Side-chain preferences of a minibinder against a bacterial PilZ domain-containing protein

The starting design is a 72-residue minibinder that lays two helices against its target, a bacterial PilZ domain-containing protein.

Target sequence: MSDKAEDRRDSPRIPMRLKVRREGSSGDFEQHDGDLSLGGCAWQGTGWEQGARVEVRFSLPILPDEVEAKGEVLHVAQGGGLPSARVRFVDLPVESELAIARHLDEVQRGAGRP

Starting binder: SEYERERRRLMRVREQVIEFIADFIARVRRRRAAAGEIDEEQARRDEAIIRVLERVLRKLERELVEAAAAYA

Co-folded model of the target and the binder:
Amino acid sequence: MSDKAEDRRDSPRIPMRLKVRREGSSGDFEQHDGDLSLGGCAWQGTGWEQGARVEVRFSLPILPDEVEAKGEVLHVAQGGGLPSARVRFVDLPVESELAIARHLDEVQRGAGRP
Amino acid sequence: SEYERERRRLMRVREQVIEFIADFIARVRRRRAAAGEIDEEQARRDEAIIRVLERVLRKLERELVEAAAAYA
Repeated sequence: MSDKAEDRRDSPRIPMRLKVRREGSSGDFEQHDGDLSLGGCAWQGTGWEQGARVEVRFSLPILPDEVEAKGEVLHVAQGGGLPSARVRFVDLPVESELAIARHLDEVQRGAGRP
Repeated sequence: SEYERERRRLMRVREQVIEFIADFIARVRRRRAAAGEIDEEQARRDEAIIRVLERVLRKLERELVEAAAAYA
């Protein structure tokens, strides 16, 4: 069962700087260089367990404000170096989903070339 | 009312999603016609994006129907 290949086919991923913290925390957001898909995001780091609720923020060039999303850690993969936390978005507004889709389209077209 | 405001907001987003899907498909067709042959990896990426966009549209349409019923 090739779950990784099916994940690529179901949802393209793009590199993305993510600001992350635990839901309900009053602390500062941690920045991670990870990736973004329509249904979620992922980054490498320790201290994130399956089932953890998180707040995620990221910027898209086509929006003036950061996207603010809630998520839940679905899976922590141990392959390679640092563990990789994979997060599913929870209650992402449809405007945010559309903005992500528009950004994915622009990356695919290469429209960001100066 | 707040329900009417929310429904109008969702309808606007729905129009944007439908227009985006149509434009995306048209651009994919033009790219393929211009190239004369199909890049299989690009085709898979295009199809994945379309499938996800169609899922988003179905979700949005469901939310619109549910909001309209709750308002009635």

The binder's first helix follows a target helix, with Val13, Val17, Phe20 and Phe24 covering the target's surface from Val94 to Asp105. At either end, binder Arg9 and Arg27 form salt bridges with target Glu95 and Asp105, respectively. From the second helix, Val52, Leu53, Val56 and Leu60 meet target Leu38, Ala101, Glu97 and Val94 in turn. All structures and binding outcomes here are computed, and none has been checked by experiment. Each candidate is built on, and compared with, the best design so far, called the reference.

1. Under Arg27→Gln and Ala48→Leu, predicted affinity for the target goes down. On the first helix, Gln27 replaces a like-charge approach to target Arg109 with a hydrogen bond, but gives up the salt bridge to Asp105. On the second, Leu48 rests more fully against target Asp10 and Pro12 than alanine does. The lost bridge may outweigh these gains, though the two substitutions cannot be judged separately.

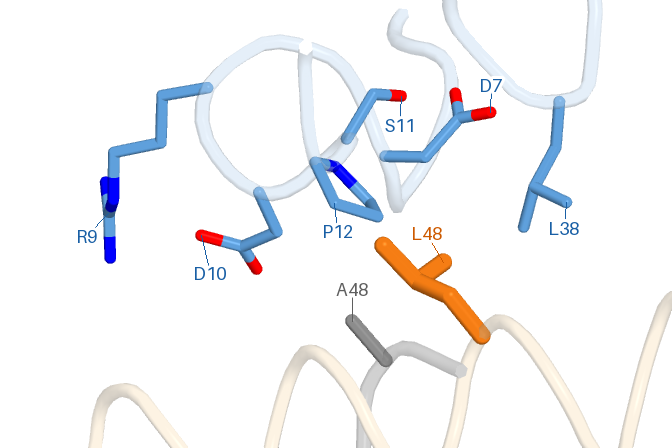
Ala48→Leu beside target Asp10 and Pro12, with the old side chain in gray, the new one in orange and target residues in blue. Only one of the repeated predictions is pictured each time, with dashes for its possible hydrogen bonds; the discussion ignores those that don't recur across predictions.

2. Predicted affinity for the Ile49→Met variant goes up. Isoleucine, on the second helix, only grazes target Pro12 and Gln108, whereas methionine settles against Leu104 and Asp105. Its longer, unbranched chain probably reaches the target helix more easily. Binder Gln16 also picks up target Leu98, while binder Leu53 lets go of Ala101. This candidate becomes the reference.

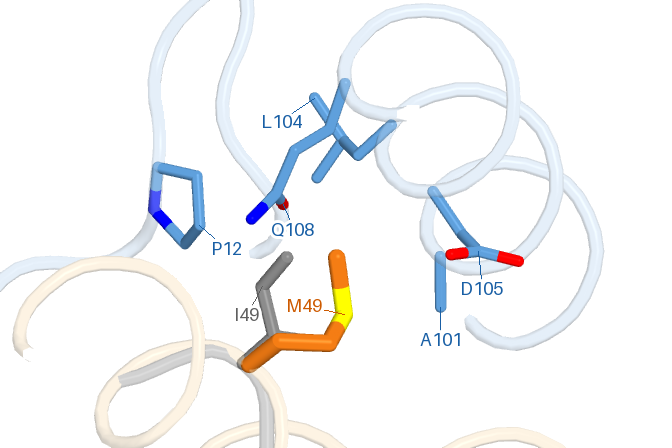
Ile49→Met with target Pro12, Leu104, Asp105 and Gln108.

3. When Arg45→Glu is applied, predicted binding stays about the same. The second-helix arginine skims target Pro12 and Gln108, while glutamate leans on the proline and hydrogen-bonds to the glutamine. The closer fit brings no clear benefit, and the reference stands.

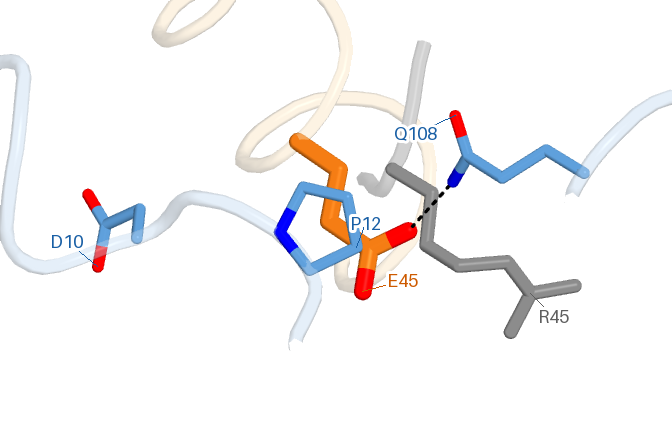
Arg45→Glu with target Asp10, Pro12 and Gln108.

4. Carrying Arg45→Asn, the binder is predicted to match the reference. Asparagine also lies against target Pro12, without the hydrogen bond to Gln108, and binder Ala48 meets target Ser11. With positive, negative and neutral side chains faring alike, charge at position 45 seems to matter little.

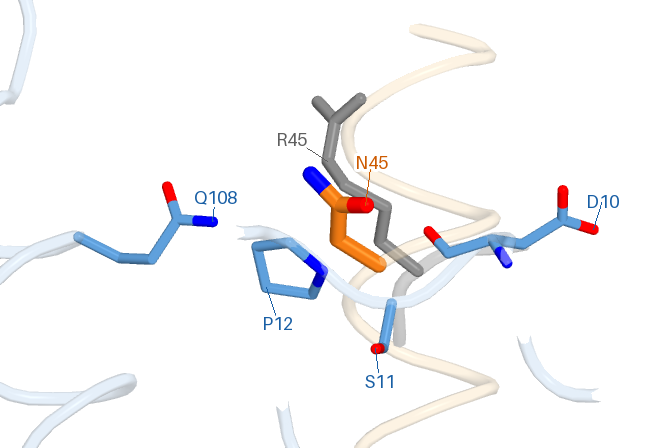
Arg45→Asn with target Ser11, Pro12 and Gln108.

5. Under Arg45→Glu and Leu60→Val, modelled affinity rises. Here Glu45 merely brushes target Asp10, and Val60, farther along the second helix, keeps leucine's contact with target Val94. Binder Val56 also reaches Val94, but it does so with Glu45 alone. Since that single substitution is neutral, the gain points to Val60 or to the combination, although the contacts do not show why. Both are carried forward.

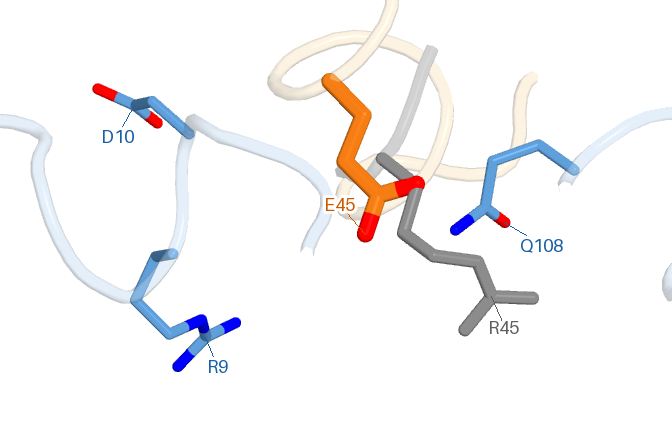
Arg45→Glu with target Arg9, Asp10 and Gln108.

6. Predicted affinity for the variant with Phe24→Ile and Glu41→Asp stays about the same. Isoleucine loses the ring's contact with target Asp105, and binder position 41 has no lasting contact with either acid in place. Binder Met49, which touches target Leu38 in the current reference, trades it for Leu104. The ring at position 24 appears dispensable, but neither substitution is kept.

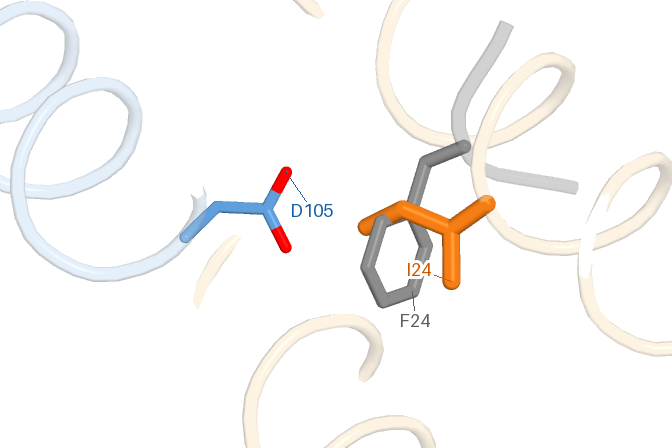
Phe24→Ile beside target Asp105.

7. When Phe24→Asp is applied, binding is expected to weaken sharply. The binder can no longer be placed reliably, so there are no new contacts to read. Phenylalanine lies against target Asp105, and a carboxylate here would face another negative charge. Given that isoleucine is tolerated, repulsion is a likelier cause than loss of the ring.

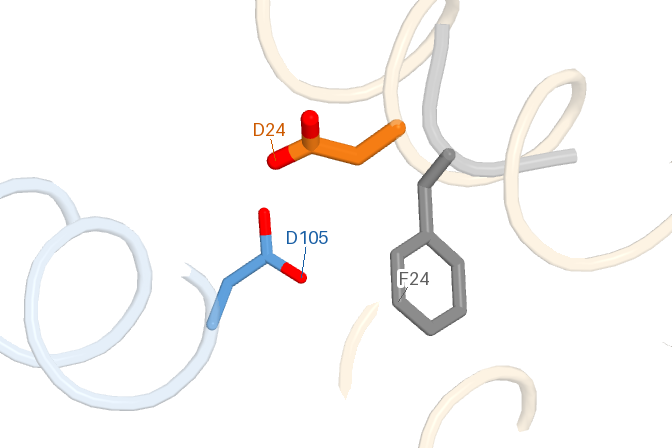
Phe24→Asp beside target Asp105, with the variant laid onto the reference's pose.

8. Carrying Arg27→Met and Glu47→Arg, the binder is essentially unchanged in predicted binding. Methionine gives up the salt bridge to target Asp105, but also removes a positive charge beside Arg109, which it only grazes. These effects may cancel, though the binder also shifts on the target, which complicates the comparison. Binder position 47 makes no stable contact before or after, and the reference stays.

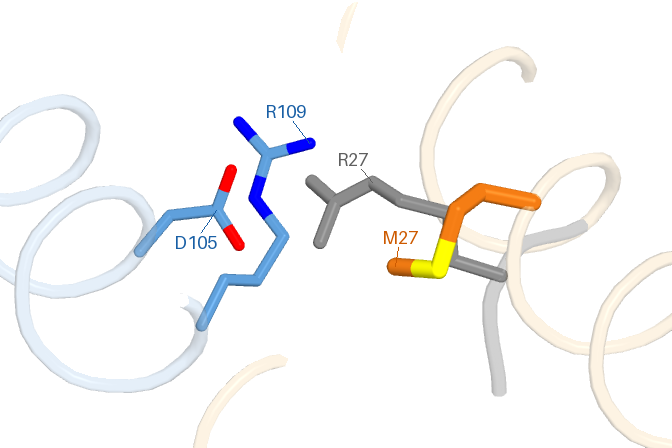
Arg27→Met with target Asp105 and Arg109.

9. Under Val13→Ser and Met49→His, computed affinity falls steeply, and no dependable arrangement of the complex emerges. In the reference, Val13 covers target Val94 and Glu95, while Met49 lies among target Leu38, Ala101 and Asp105. Making both more polar probably undermines hydrophobic packing on both helices at once, but either substitution could account for most of the loss.

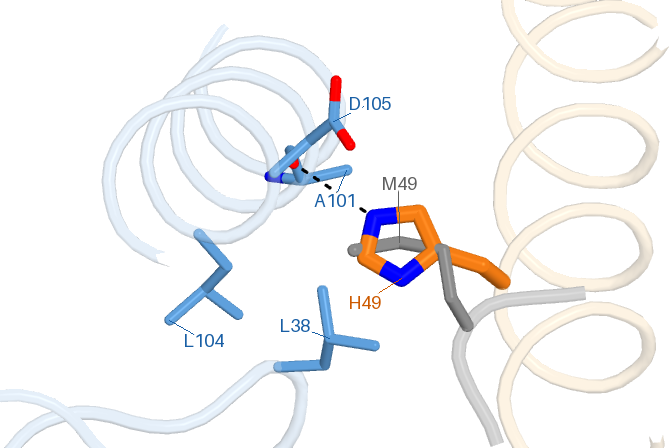
Met49→His with target Leu38, Ala101, Leu104 and Asp105.

10. Predicted affinity for the Phe24→Lys variant holds steady. In place of the ring's packing, lysine forms a salt bridge with target Asp105 and a hydrogen bond with Gln108. Its tolerance fits the charge explanation for aspartate. The new polar interactions may do little more than repay the cost of shedding water, and lysine is not retained.

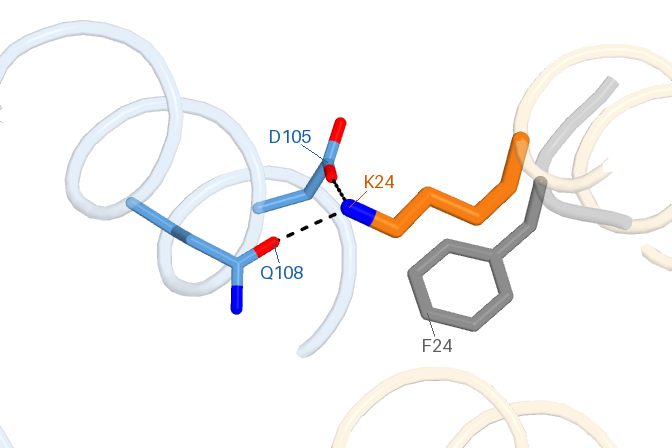
Phe24→Lys with target Asp105 and Gln108.

11. When Val56→Arg is applied, the predicted hold on the target weakens greatly. Valine fits against target Val94 and Glu97 from the second helix, whereas the arginine variant has no trustworthy placement. Arginine could in principle pair with Glu97, but this spot is probably too confined for a long, charged side chain.

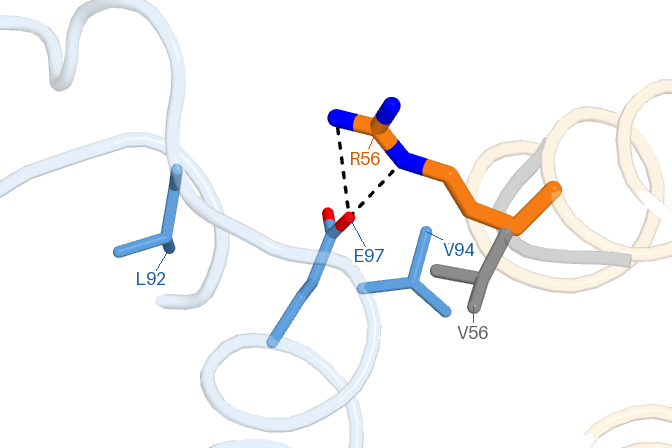
Val56→Arg with target Leu92, Val94 and Glu97.

12. Carrying Arg55→Tyr, the binder is expected to bind about as well as the reference. The second-helix arginine's salt bridge to target Glu97 gives way to glancing contacts with Leu38 and Glu97. Binder Lys59 now lies against that glutamate and may partly compensate. The bridge from position 55 seems unnecessary, though arginine stays in the reference.

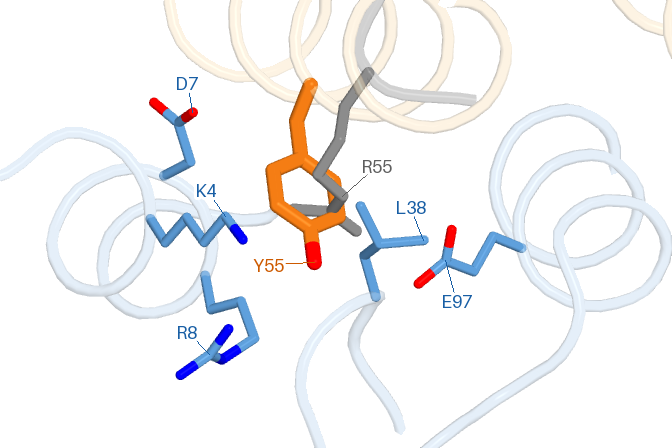
Arg55→Tyr with target Lys4, Asp7, Leu38 and Glu97.

13. Under Phe24→Leu, modelled affinity holds level. Leucine scarcely reaches target Asp105, where the ring rests, and binder Asp46 comes near that same acid without an evident net penalty. As with isoleucine, a smaller hydrophobic side chain is accepted but offers no advantage.

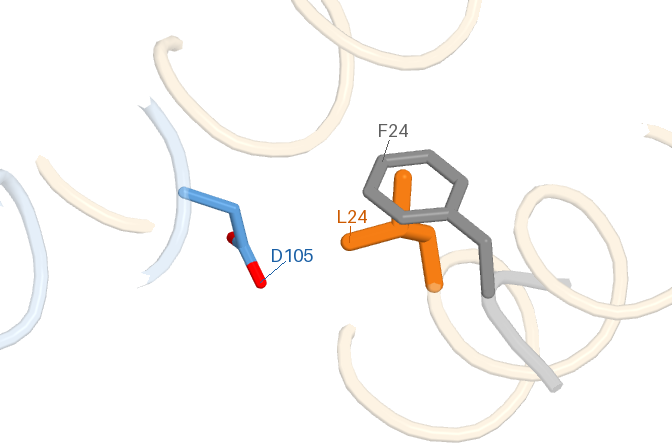
Phe24→Leu beside target Asp105.

14. Predicted affinity for the Val52→Phe variant goes up by a wide margin. Valine touches only target Leu38, while phenylalanine keeps that contact and extends to Glu97 and Ala101. The ring thus spans a target loop and the neighbouring helix, plausibly filling space that valine leaves open and burying more nonpolar surface. This candidate becomes the reference.

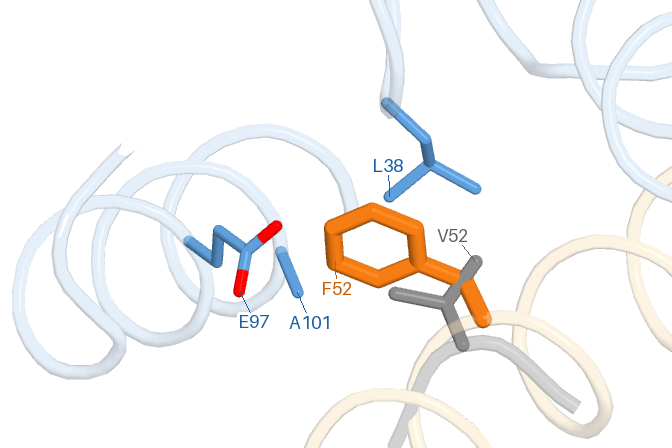
Val52→Phe with target Leu38, Glu97 and Ala101.

15. When Phe20→Gln is applied, binding is predicted to persist at about the same strength. The first-helix ring covers target Leu98, Ala101, Arg102 and Asp105. Glutamine still lies against Leu98 and Arg102 and hydrogen-bonds to Arg102 and Asp105, while binder Leu53 takes up the contact with Ala101. It looks like an even exchange of packing for polar interactions, and Phe20 remains.

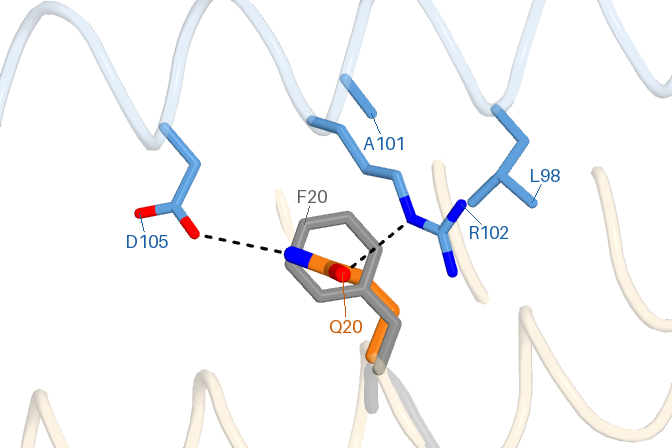
Phe20→Gln with target Leu98, Ala101, Arg102 and Asp105.

16. Carrying Phe20→Tyr, the binder is on a par with the reference in computed affinity. Tyrosine stays against target Arg102 and Asp105 and adds a hydrogen bond to the latter, but loses Leu98 and Ala101. Binder Gln16 also leaves Leu98. The polar gain seems to balance the lost hydrophobic contact, and the substitution is not kept.

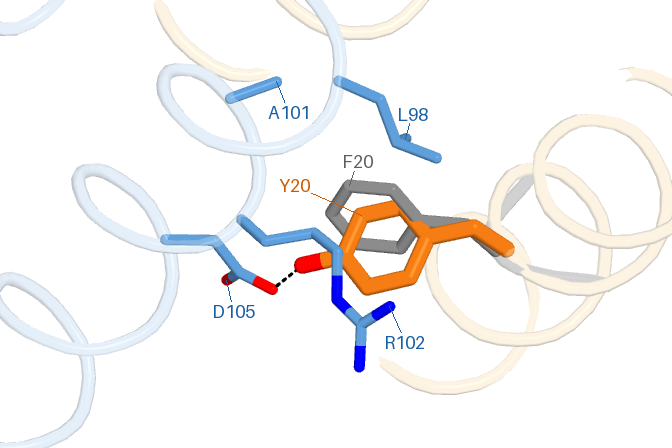
Phe20→Tyr with target Leu98, Ala101, Arg102 and Asp105.

17. Under Arg44→Leu and Phe52→Arg, predicted affinity drops. On the second helix, Leu44 retains only a trace of arginine's contact with target Asp10. Arg52 keeps target Leu38 and forms a salt bridge with Glu97, but no longer covers Ala101. The ion pair is probably a poor replacement for the ring, although the change at position 44 may contribute.

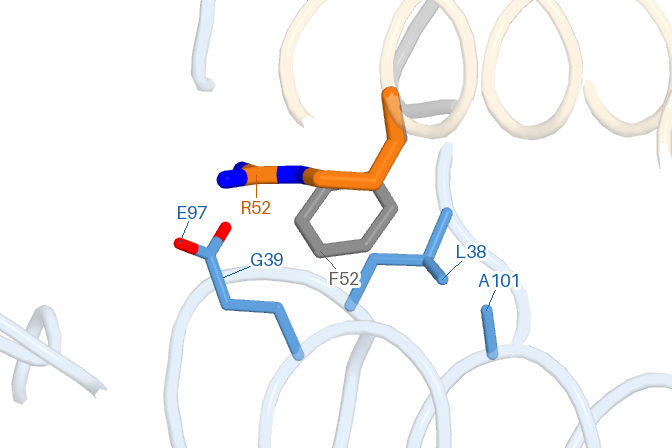
Phe52→Arg with target Leu38, Glu97 and Ala101.

18. Predicted affinity for the variant with Phe24→Asn and Arg55→Asn is little changed. Asn24 hardly meets target Asp105, yet its tolerance, at nearly the size of aspartate, again suggests that negative charge is the difficulty there. In this reference Arg55 lies along target Lys4 and pairs with Asp7. Asn55 loses those contacts, and binder Arg51 loses its bridge to target Asp10, so these ion pairs appear to contribute little. The reference stands.

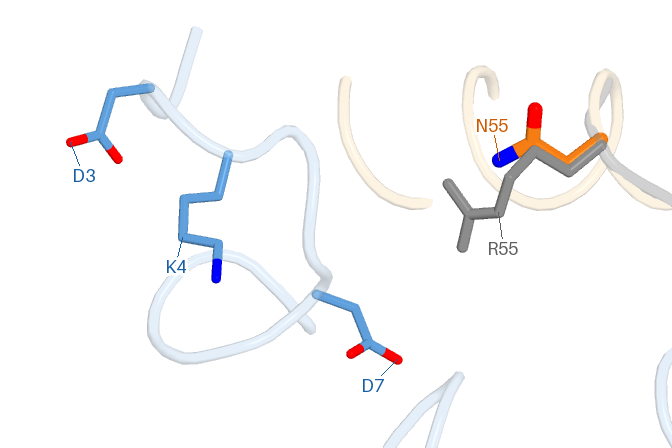
Arg55→Asn with target Asp3, Lys4 and Asp7.

The best design overall is candidate 14, which carries Arg45→Glu, Ile49→Met, Val52→Phe and Leu60→Val. It is predicted to bind much more strongly than the starting design, and its interface is modelled with confidence.

Final binder: SEYERERRRLMRVREQVIEFIADFIARVRRRRAAAGEIDEEQAREDEAMIRFLERVLRKVERELVEAAAAYA

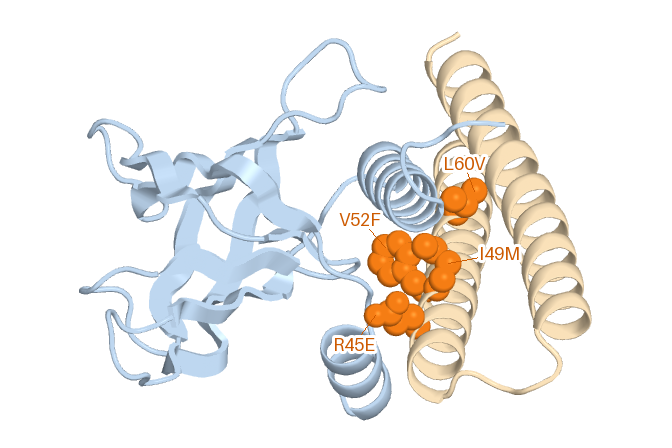
The final complex, with the target in pale blue, the binder in pale orange and the side chains that differ from the start as orange spheres.

The predictions favor a binder whose second helix fits nonpolar side chains against target Leu38 and the helical face bearing Val94, Glu97 and Ala101. The clearest preferences are for phenylalanine at binder position 52 and flexible methionine at 49. Compact valines suit 56 and 60, although the benefit at 60 is seen only alongside Glu45. On the first helix, Val13 and Val17 cover target Val94 and Leu98, but neither is varied alone. Binder position 20 accepts either an aromatic ring or a glutamine that hydrogen-bonds to target Arg102 and Asp105.

Around this core, binder positions 24, 45 and 55 are permissive, and extra hydrogen bonds or salt bridges bring no clear predicted gain. The models argue against an acid at 24 facing target Asp105 and against arginine at 56. Less certainly, because the evidence comes from paired substitutions, they also disfavor making 13 and 49 polar together or trading the ring at 52 for a charged side chain.